# Side-chain replacements in a nanobody against a DUF2622 domain-containing protein

The target was a DUF2622 domain-containing protein from Enterobacteriaceae.

Target sequence: MTQFIARVEMYGANSEDYENLHECLQSVGYTRTITSDDGRRLKLPDATYFLNSSSIDQPETVATQVQQIAQSIRNSAVFVCRFDSWYGYLHDA

Starting nanobody: QLQLVESGGGLVQAGGSMRLSCAASRNVFDILMGWHRQAPGKQRELVAKIIVKLKSYADSVKGRFTISRDNTKNTVYLQMNSLKVEDTAVYYCAAAFNPDDWDYWGQGTQVTVSS

Structure prediction before any mutation:
């Protein structure tokens, strides 16, 4: 399993556009939450998405998928990291 | 590998309707799929595209053409209504795995609109 964080900014977008983004990304396996080692489900910052994949192992693949979805809604910037560890100050989801 | 096979083209009168089909060799729900067309002597142009539930259209076909997908049949459709002579072209189904590249193409199907 390989873990990714994607951050998306859509330029000129309204709340409906971001709702569409979330729904589309959720339908292909992305979540707006991340689970800590102690089992707490935590809310990621705005327009930040988590993917845990058994088949995707390259950030380019994630970035391409996320960008294709986001760009279909609005002109967008997308940044993706593959990670082994993380730390954050996040609220319960 | 993705294989795409178009069908449904032919001769139609101006003002008529036609549905094109693109059969894919795998599920394409999460793949950017598009219909392009190329008229004689013209550059190939994107007509419509679909990914997940999101659809978009070239201005020249908005309100007349509808792209859709049946995930149980791995098939993408282009419903073309109110056809005009200028819609005459070879229509291609394509898939993009990279944002700037349409990586896979079908063989094309001819649509001829007569006045």

All structures and binding effects described here were computed, and none was measured.

## Lys53Pro + Phe97Leu

Pairing Lys53Pro in CDR2 with Phe97Leu in CDR3 sharply reduced predicted binding relative to the starting design, which remained the parent. Lys53 had formed a salt bridge with target Glu23, hydrogen-bonded to Asn20 and rested against Cys24, whereas Phe97 had only grazed target Thr64 and Gln68. The variant had no reliable binding pose. Proline removes the charge and restricts the backbone, making it the likelier cause, but the two effects were not separated.

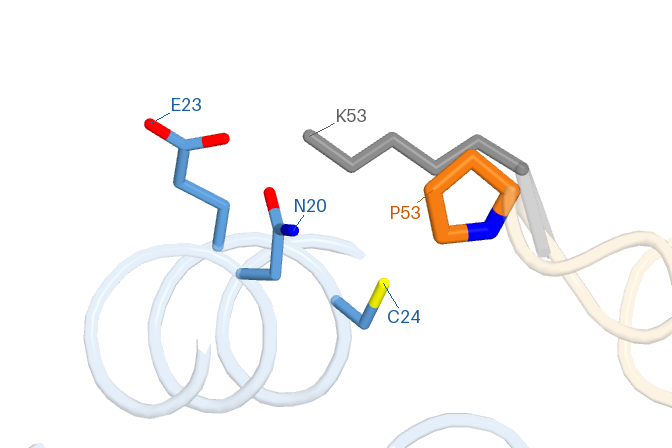
Lys53Pro overlaid on the parent's pose, with the old side chain in gray, the new one in orange and target Asn20, Glu23 and Cys24 in blue. Only one of the repeated predictions is pictured each time, with dashes for its possible hydrogen bonds; only those that persist from model to model count as bonds in the text.

## Leu32His + Leu54Val

The variant carrying Leu32His in CDR1 and Leu54Val in CDR2 scored far below the parent. Leu32 had lain against target Gln68, and Leu54 against a largely nonpolar patch formed by the target's helical residues Cys24, Ile69, Ser72 and Ile73. The new complex could not be modelled with confidence. Histidine's polar ring, valine's shorter reach or both may have spoiled the packing.

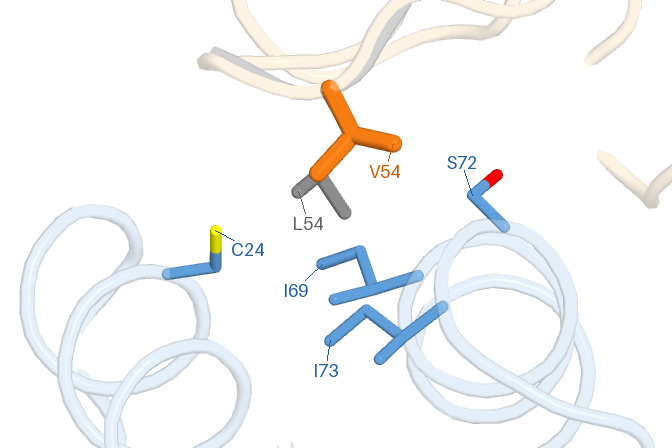
Leu54Val superimposed on the parent's pose beside target Cys24, Ile69, Ser72 and Ile73.

## Leu54Gly + Pro99Ala

Predicted binding fell steeply with Leu54Gly plus the CDR3 replacement Pro99Ala. Glycine left no side chain to cover the target patch around Ile69, and alanine removed the ring that had sat against target Thr64. Both could also have loosened their loops. No dependable pose emerged, and the loss could not be assigned to either replacement alone.

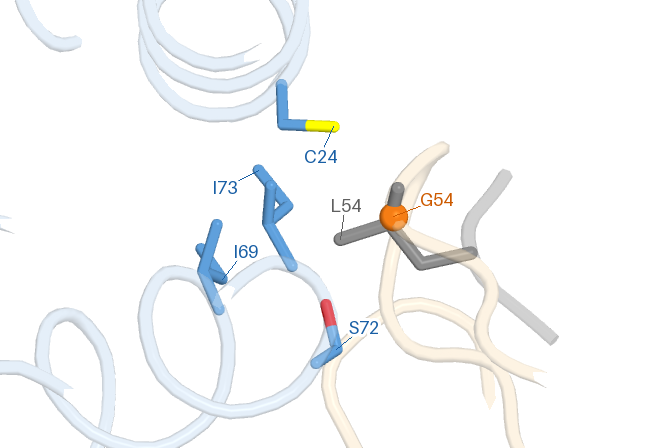
Leu54Gly with target Cys24, Ile69, Ser72 and Ile73.

## Asn98Thr

Asn98Thr in CDR3 left predicted binding essentially unchanged, and the parent was kept. Asparagine had made only glancing contact with target Thr64 and Gln68, and threonine did the same. Exchanging one small polar side chain for another at the edge of the interface apparently mattered little.

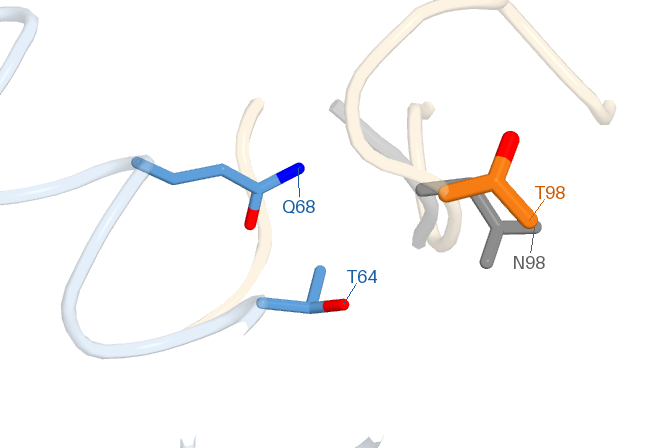
Asn98Thr near target Thr64 and Gln68.

## Leu54Asp

Leu54Asp was expected to reduce affinity greatly. Leucine's contacts with target Cys24, Ile69, Ser72 and Ile73 gave way to an uncertain pose. Burying a carboxylate means stripping away its water, and this mostly nonpolar patch probably offered little in return.

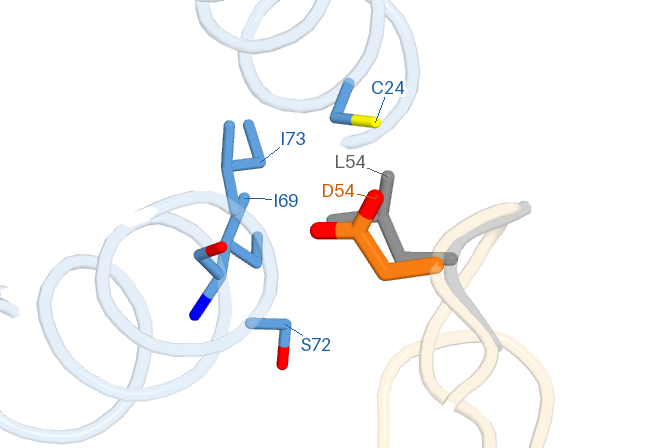
Leu54Asp laid over the parent's pose, with target Cys24, Ile69, Ser72 and Ile73.

## Phe97Ser

With Phe97Ser in CDR3, the variant scored about level with the parent and was not carried forward. Serine brushed target Thr64 and Gln68 as lightly as phenylalanine had. The aromatic ring thus seemed dispensable, which added to the suspicion that Lys53Pro had been the damaging half of the earlier pair.

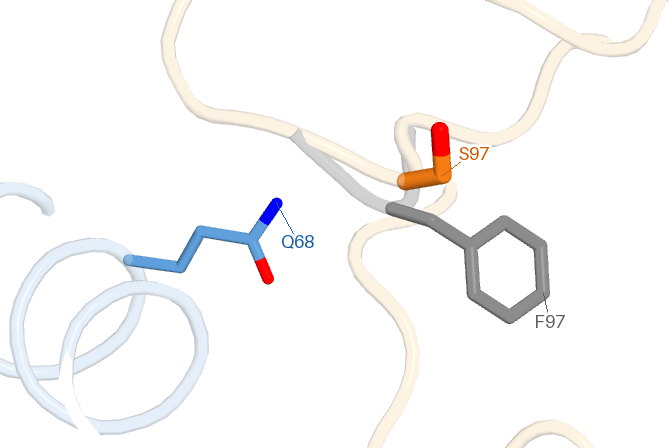
Phe97Ser beside target Gln68.

## Leu54Gln

Leu54Gln put the variant far below the parent. Glutamine is uncharged and long enough to reach where leucine had met target Cys24, Ile69, Ser72 and Ile73, yet the nanobody could not be placed reliably. This suggested that even a neutral polar group was a poor substitute for hydrocarbon on this patch.

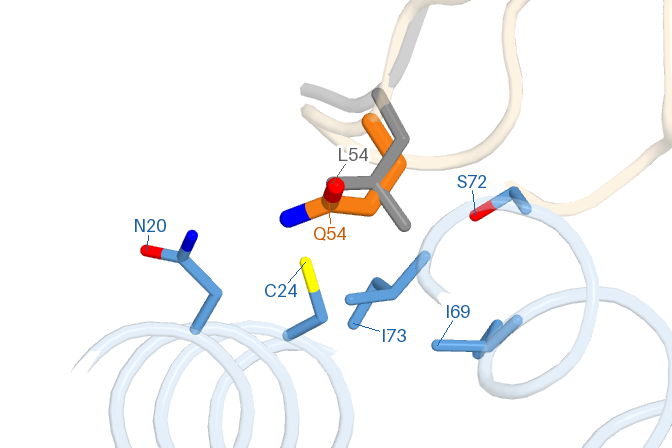
Leu54Gln among target Asn20, Cys24, Ile69, Ser72 and Ile73.

## Leu54Phe

Predicted binding was strongly reduced by Leu54Phe. The side chain stayed hydrophobic, but no convincing pose replaced leucine's fit against the target patch. A broad, rigid ring may not settle where a branched aliphatic chain does. Together with the other replacements at binder position 54, this implied that shape mattered as well as hydrophobicity.

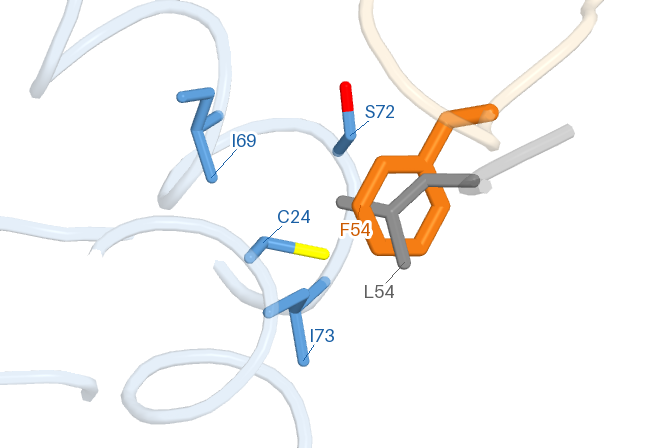
Leu54Phe alongside target Cys24, Ile69, Ser72 and Ile73.

## Leu32Thr

The CDR1 replacement Leu32Thr scored below the parent. Leucine had leaned on target Gln68, whose methylene groups and flat amide can offer a packing surface despite the residue's polarity. Threonine is shorter and more polar and may have covered that surface less well, although the variant's pose was too uncertain to show it.

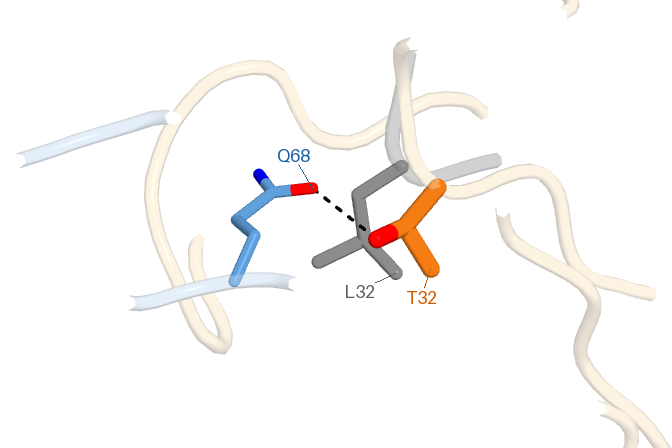
Leu32Thr next to target Gln68.

## Leu32Phe

Leu32Phe brought a large drop in predicted binding. Where leucine had fitted against target Gln68, the aromatic variant gave no trustworthy arrangement. Since both a smaller and a larger side chain had lost ground, binder position 32 appeared to need something close to leucine's size and shape.

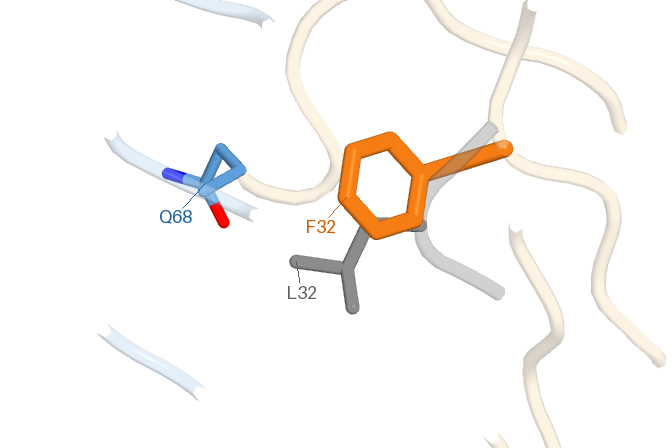
Leu32Phe with target Gln68.

## Asp30Tyr

Asp30Tyr in CDR1 scored far below the parent. Aspartate had only skimmed target Val28 and Gln65, and the tyrosine variant lacked a well-defined pose, so the contacts did not explain the size of the loss. An effect on loop shape or a lack of room for the ring was possible.

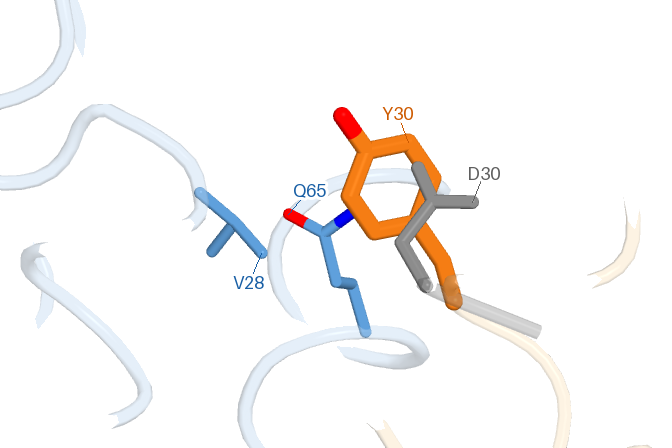
Asp30Tyr near target Val28 and Gln65.

## Lys53Asn

Lys53Asn in CDR2 was expected to reduce affinity. Lysine had engaged target Asn20, Glu23 and Cys24, while no contacts could be assigned confidently to asparagine. An amide can still form hydrogen bonds, but like proline it lacks lysine's length and positive charge. Losing the salt bridge to target Glu23 was therefore a plausible cause.

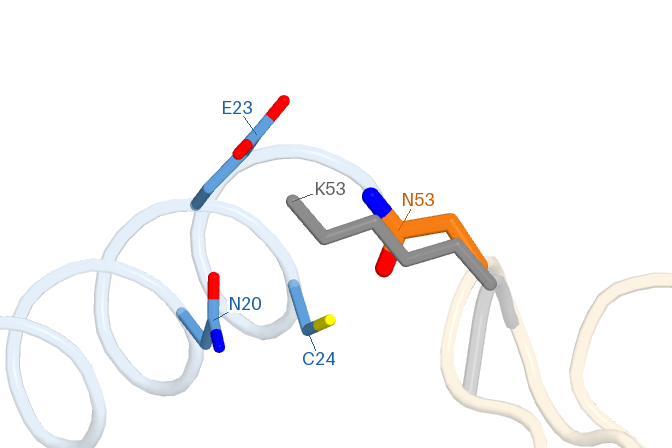
Lys53Asn with target Asn20, Glu23 and Cys24.

## Val52Leu

Predicted binding was reduced with Val52Leu in CDR2. Valine had nestled against target Cys24 and Ile69, and the leucine variant's placement was unreliable. Leucine keeps the nonpolar character but adds a carbon and moves the branch outward, so the site may have preferred valine's compact shape.

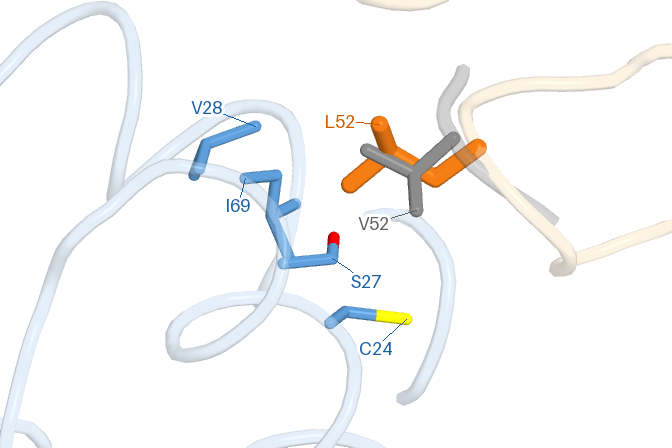
Val52Leu among target Cys24, Ser27, Val28 and Ile69.

## Phe29Arg + Leu32Phe

Combining Phe29Arg and Leu32Phe in CDR1 greatly reduced predicted binding. Phe29 had covered target Ser27 and Val28, and Leu32 had met target Gln68, but the variant yielded no credible pose. Leu32Phe had already caused a large loss by itself, so this result said little about arginine at binder position 29.

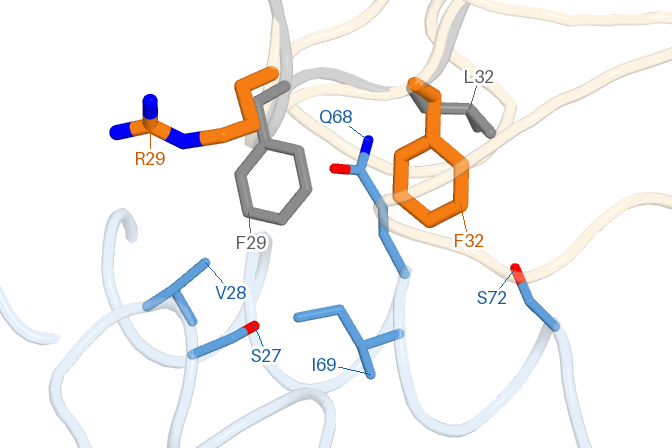
Phe29Arg + Leu32Phe overlaid on the parent's pose, with target Ser27, Val28, Gln68, Ile69 and Ser72.

## Ala96Ser

Ala96Ser in CDR3 improved predicted binding, and this variant became the parent. Alanine had made a backbone hydrogen bond with target Gln68, and serine also hydrogen-bonded to that residue. A hydroxyl adds little bulk and can either donate to or accept from a glutamine amide, which probably gave a better polar match.

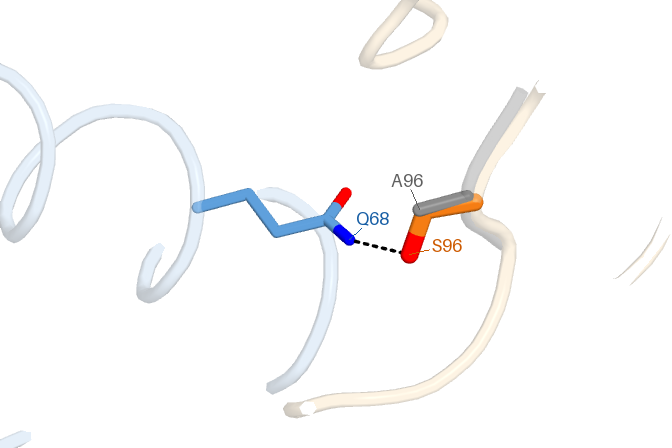
Ala96Ser beside target Gln68.

## Ser56Asn

Added to the Ala96Ser parent, Ser56Asn in CDR2 scored above it and was carried forward too. Serine had made no consistent contact with the target, whereas asparagine formed a hydrogen bond to the backbone of target Ser72. The longer side chain presumably bridged a gap, adding a polar anchor beside the patch occupied by binder Leu54.

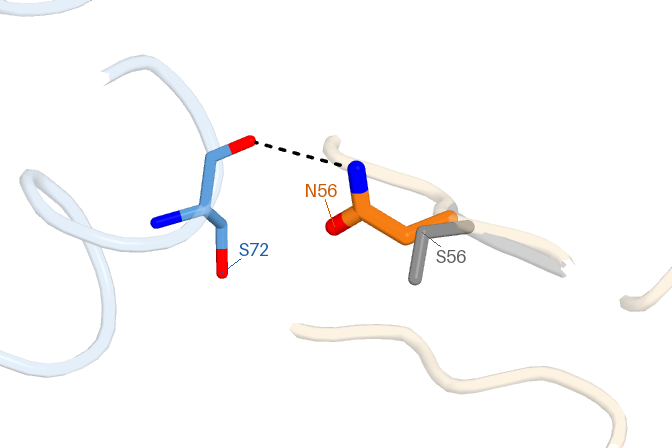
Ser56Asn with target Ser72.

## Leu32Glu

Leu32Glu scored far below the parent, which now held Ala96Ser + Ser56Asn. Glutamate still lay against target Gln68, as leucine had, so the contact alone did not account for the result. The likely cost was placing a charge where a nonpolar side chain had been sheltered, a reminder that a preserved contact need not be a favorable one.

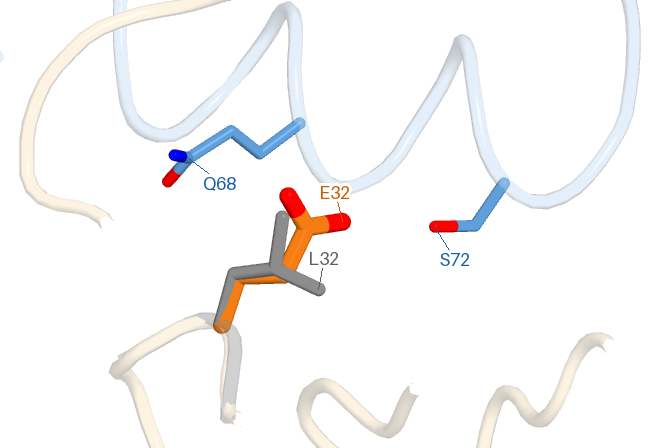
Leu32Glu near target Gln68 and Ser72.

## Val52Asn

A large reduction in affinity was predicted for Val52Asn. Valine had provided nonpolar contact with target Cys24 and Ile69, and with asparagine the binding pose became uncertain. The two side chains are similar in size, so polarity was a likely problem. Read alongside Val52Leu, this pointed to a need for a residue both compact and hydrophobic.

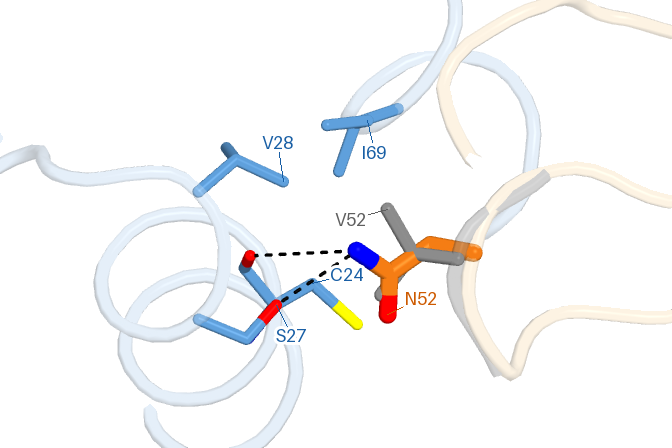
Val52Asn with target Cys24, Ser27, Val28 and Ile69.

## Phe29Tyr + Asn98Thr

Phe29Tyr in CDR1 together with Asn98Thr in CDR3 was expected to enhance affinity, and both replacements were kept. Tyrosine preserved the ring's packing against target Ser27 and Val28 and added a hydrogen bond to Ser27. Thr98, like asparagine before it, was only marginally in contact with target Thr64 and Gln68. Elsewhere, binder Val52 lost its contact with target Ile69. The new hydrogen bond was the likelier source of the gain, since Asn98Thr alone had been neutral in an earlier parent, but Phe29Tyr was never tested by itself.

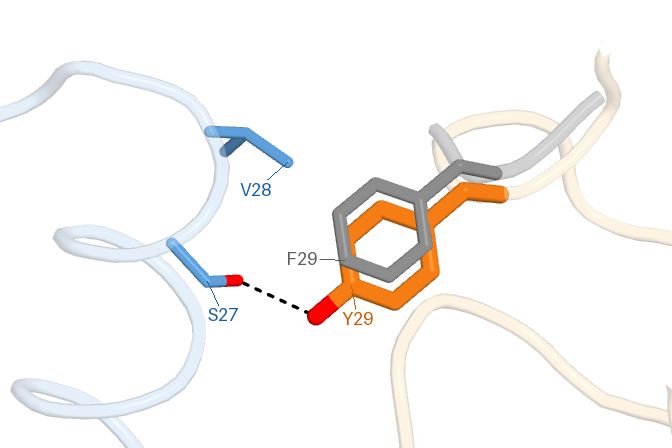
Phe29Tyr alongside target Ser27 and Val28.

## The final design

The best design carried Phe29Tyr + Ser56Asn + Ala96Ser + Asn98Thr. It scored far above the starting nanobody, and its interface was predicted with confidence. Binder Lys53 retained its contacts with target Glu23 and Cys24, although its original hydrogen bond to target Asn20 was no longer seen.

Final sequence: QLQLVESGGGLVQAGGSMRLSCAASRNVYDILMGWHRQAPGKQRELVAKIIVKLKNYADSVKGRFTISRDNTKNTVYLQMNSLKVEDTAVYYCAASFTPDDWDYWGQGTQVTVSS

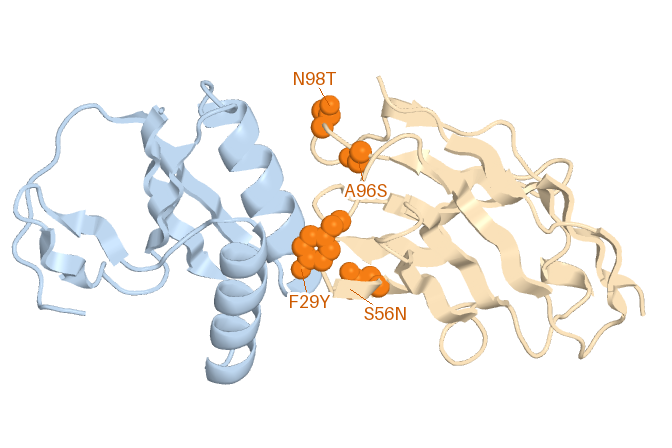
The whole final complex, with the target in pale blue, the binder in pale orange and the side chains that differ from the start as orange spheres.

## What this target wants from a binder

The predictions favored a closely fitted aliphatic core. In CDR2, this meant Leu54 on target Cys24, Ile69, Ser72 and Ile73, with a compact Val52 on target Cys24. In CDR1, it meant Leu32 on target Gln68. Beside the core, a long, positively charged Lys53 suited target Glu23. Binder Ile51 also rested on target Gln68 and Ile69, and binder Pro99 on target Thor64, though neither was probed individually.

Predicted gains came with modest replacements that offered hydrogen bonds around that core: an aromatic ring with a hydroxyl at binder position 29 for target Ser27, an amide at 56 for the backbone of target Ser72, and a small hydroxyl side chain at 96 for target Gln68. Binder positions 97 and 98 tolerated serine and threonine, respectively.

The predictions argued against polar, charged or aromatic substitutes for binder Leu32 and Leu54, a larger or polar residue in place of Val52, removal of the Lys53 charge, and tyrosine in place of Asp30.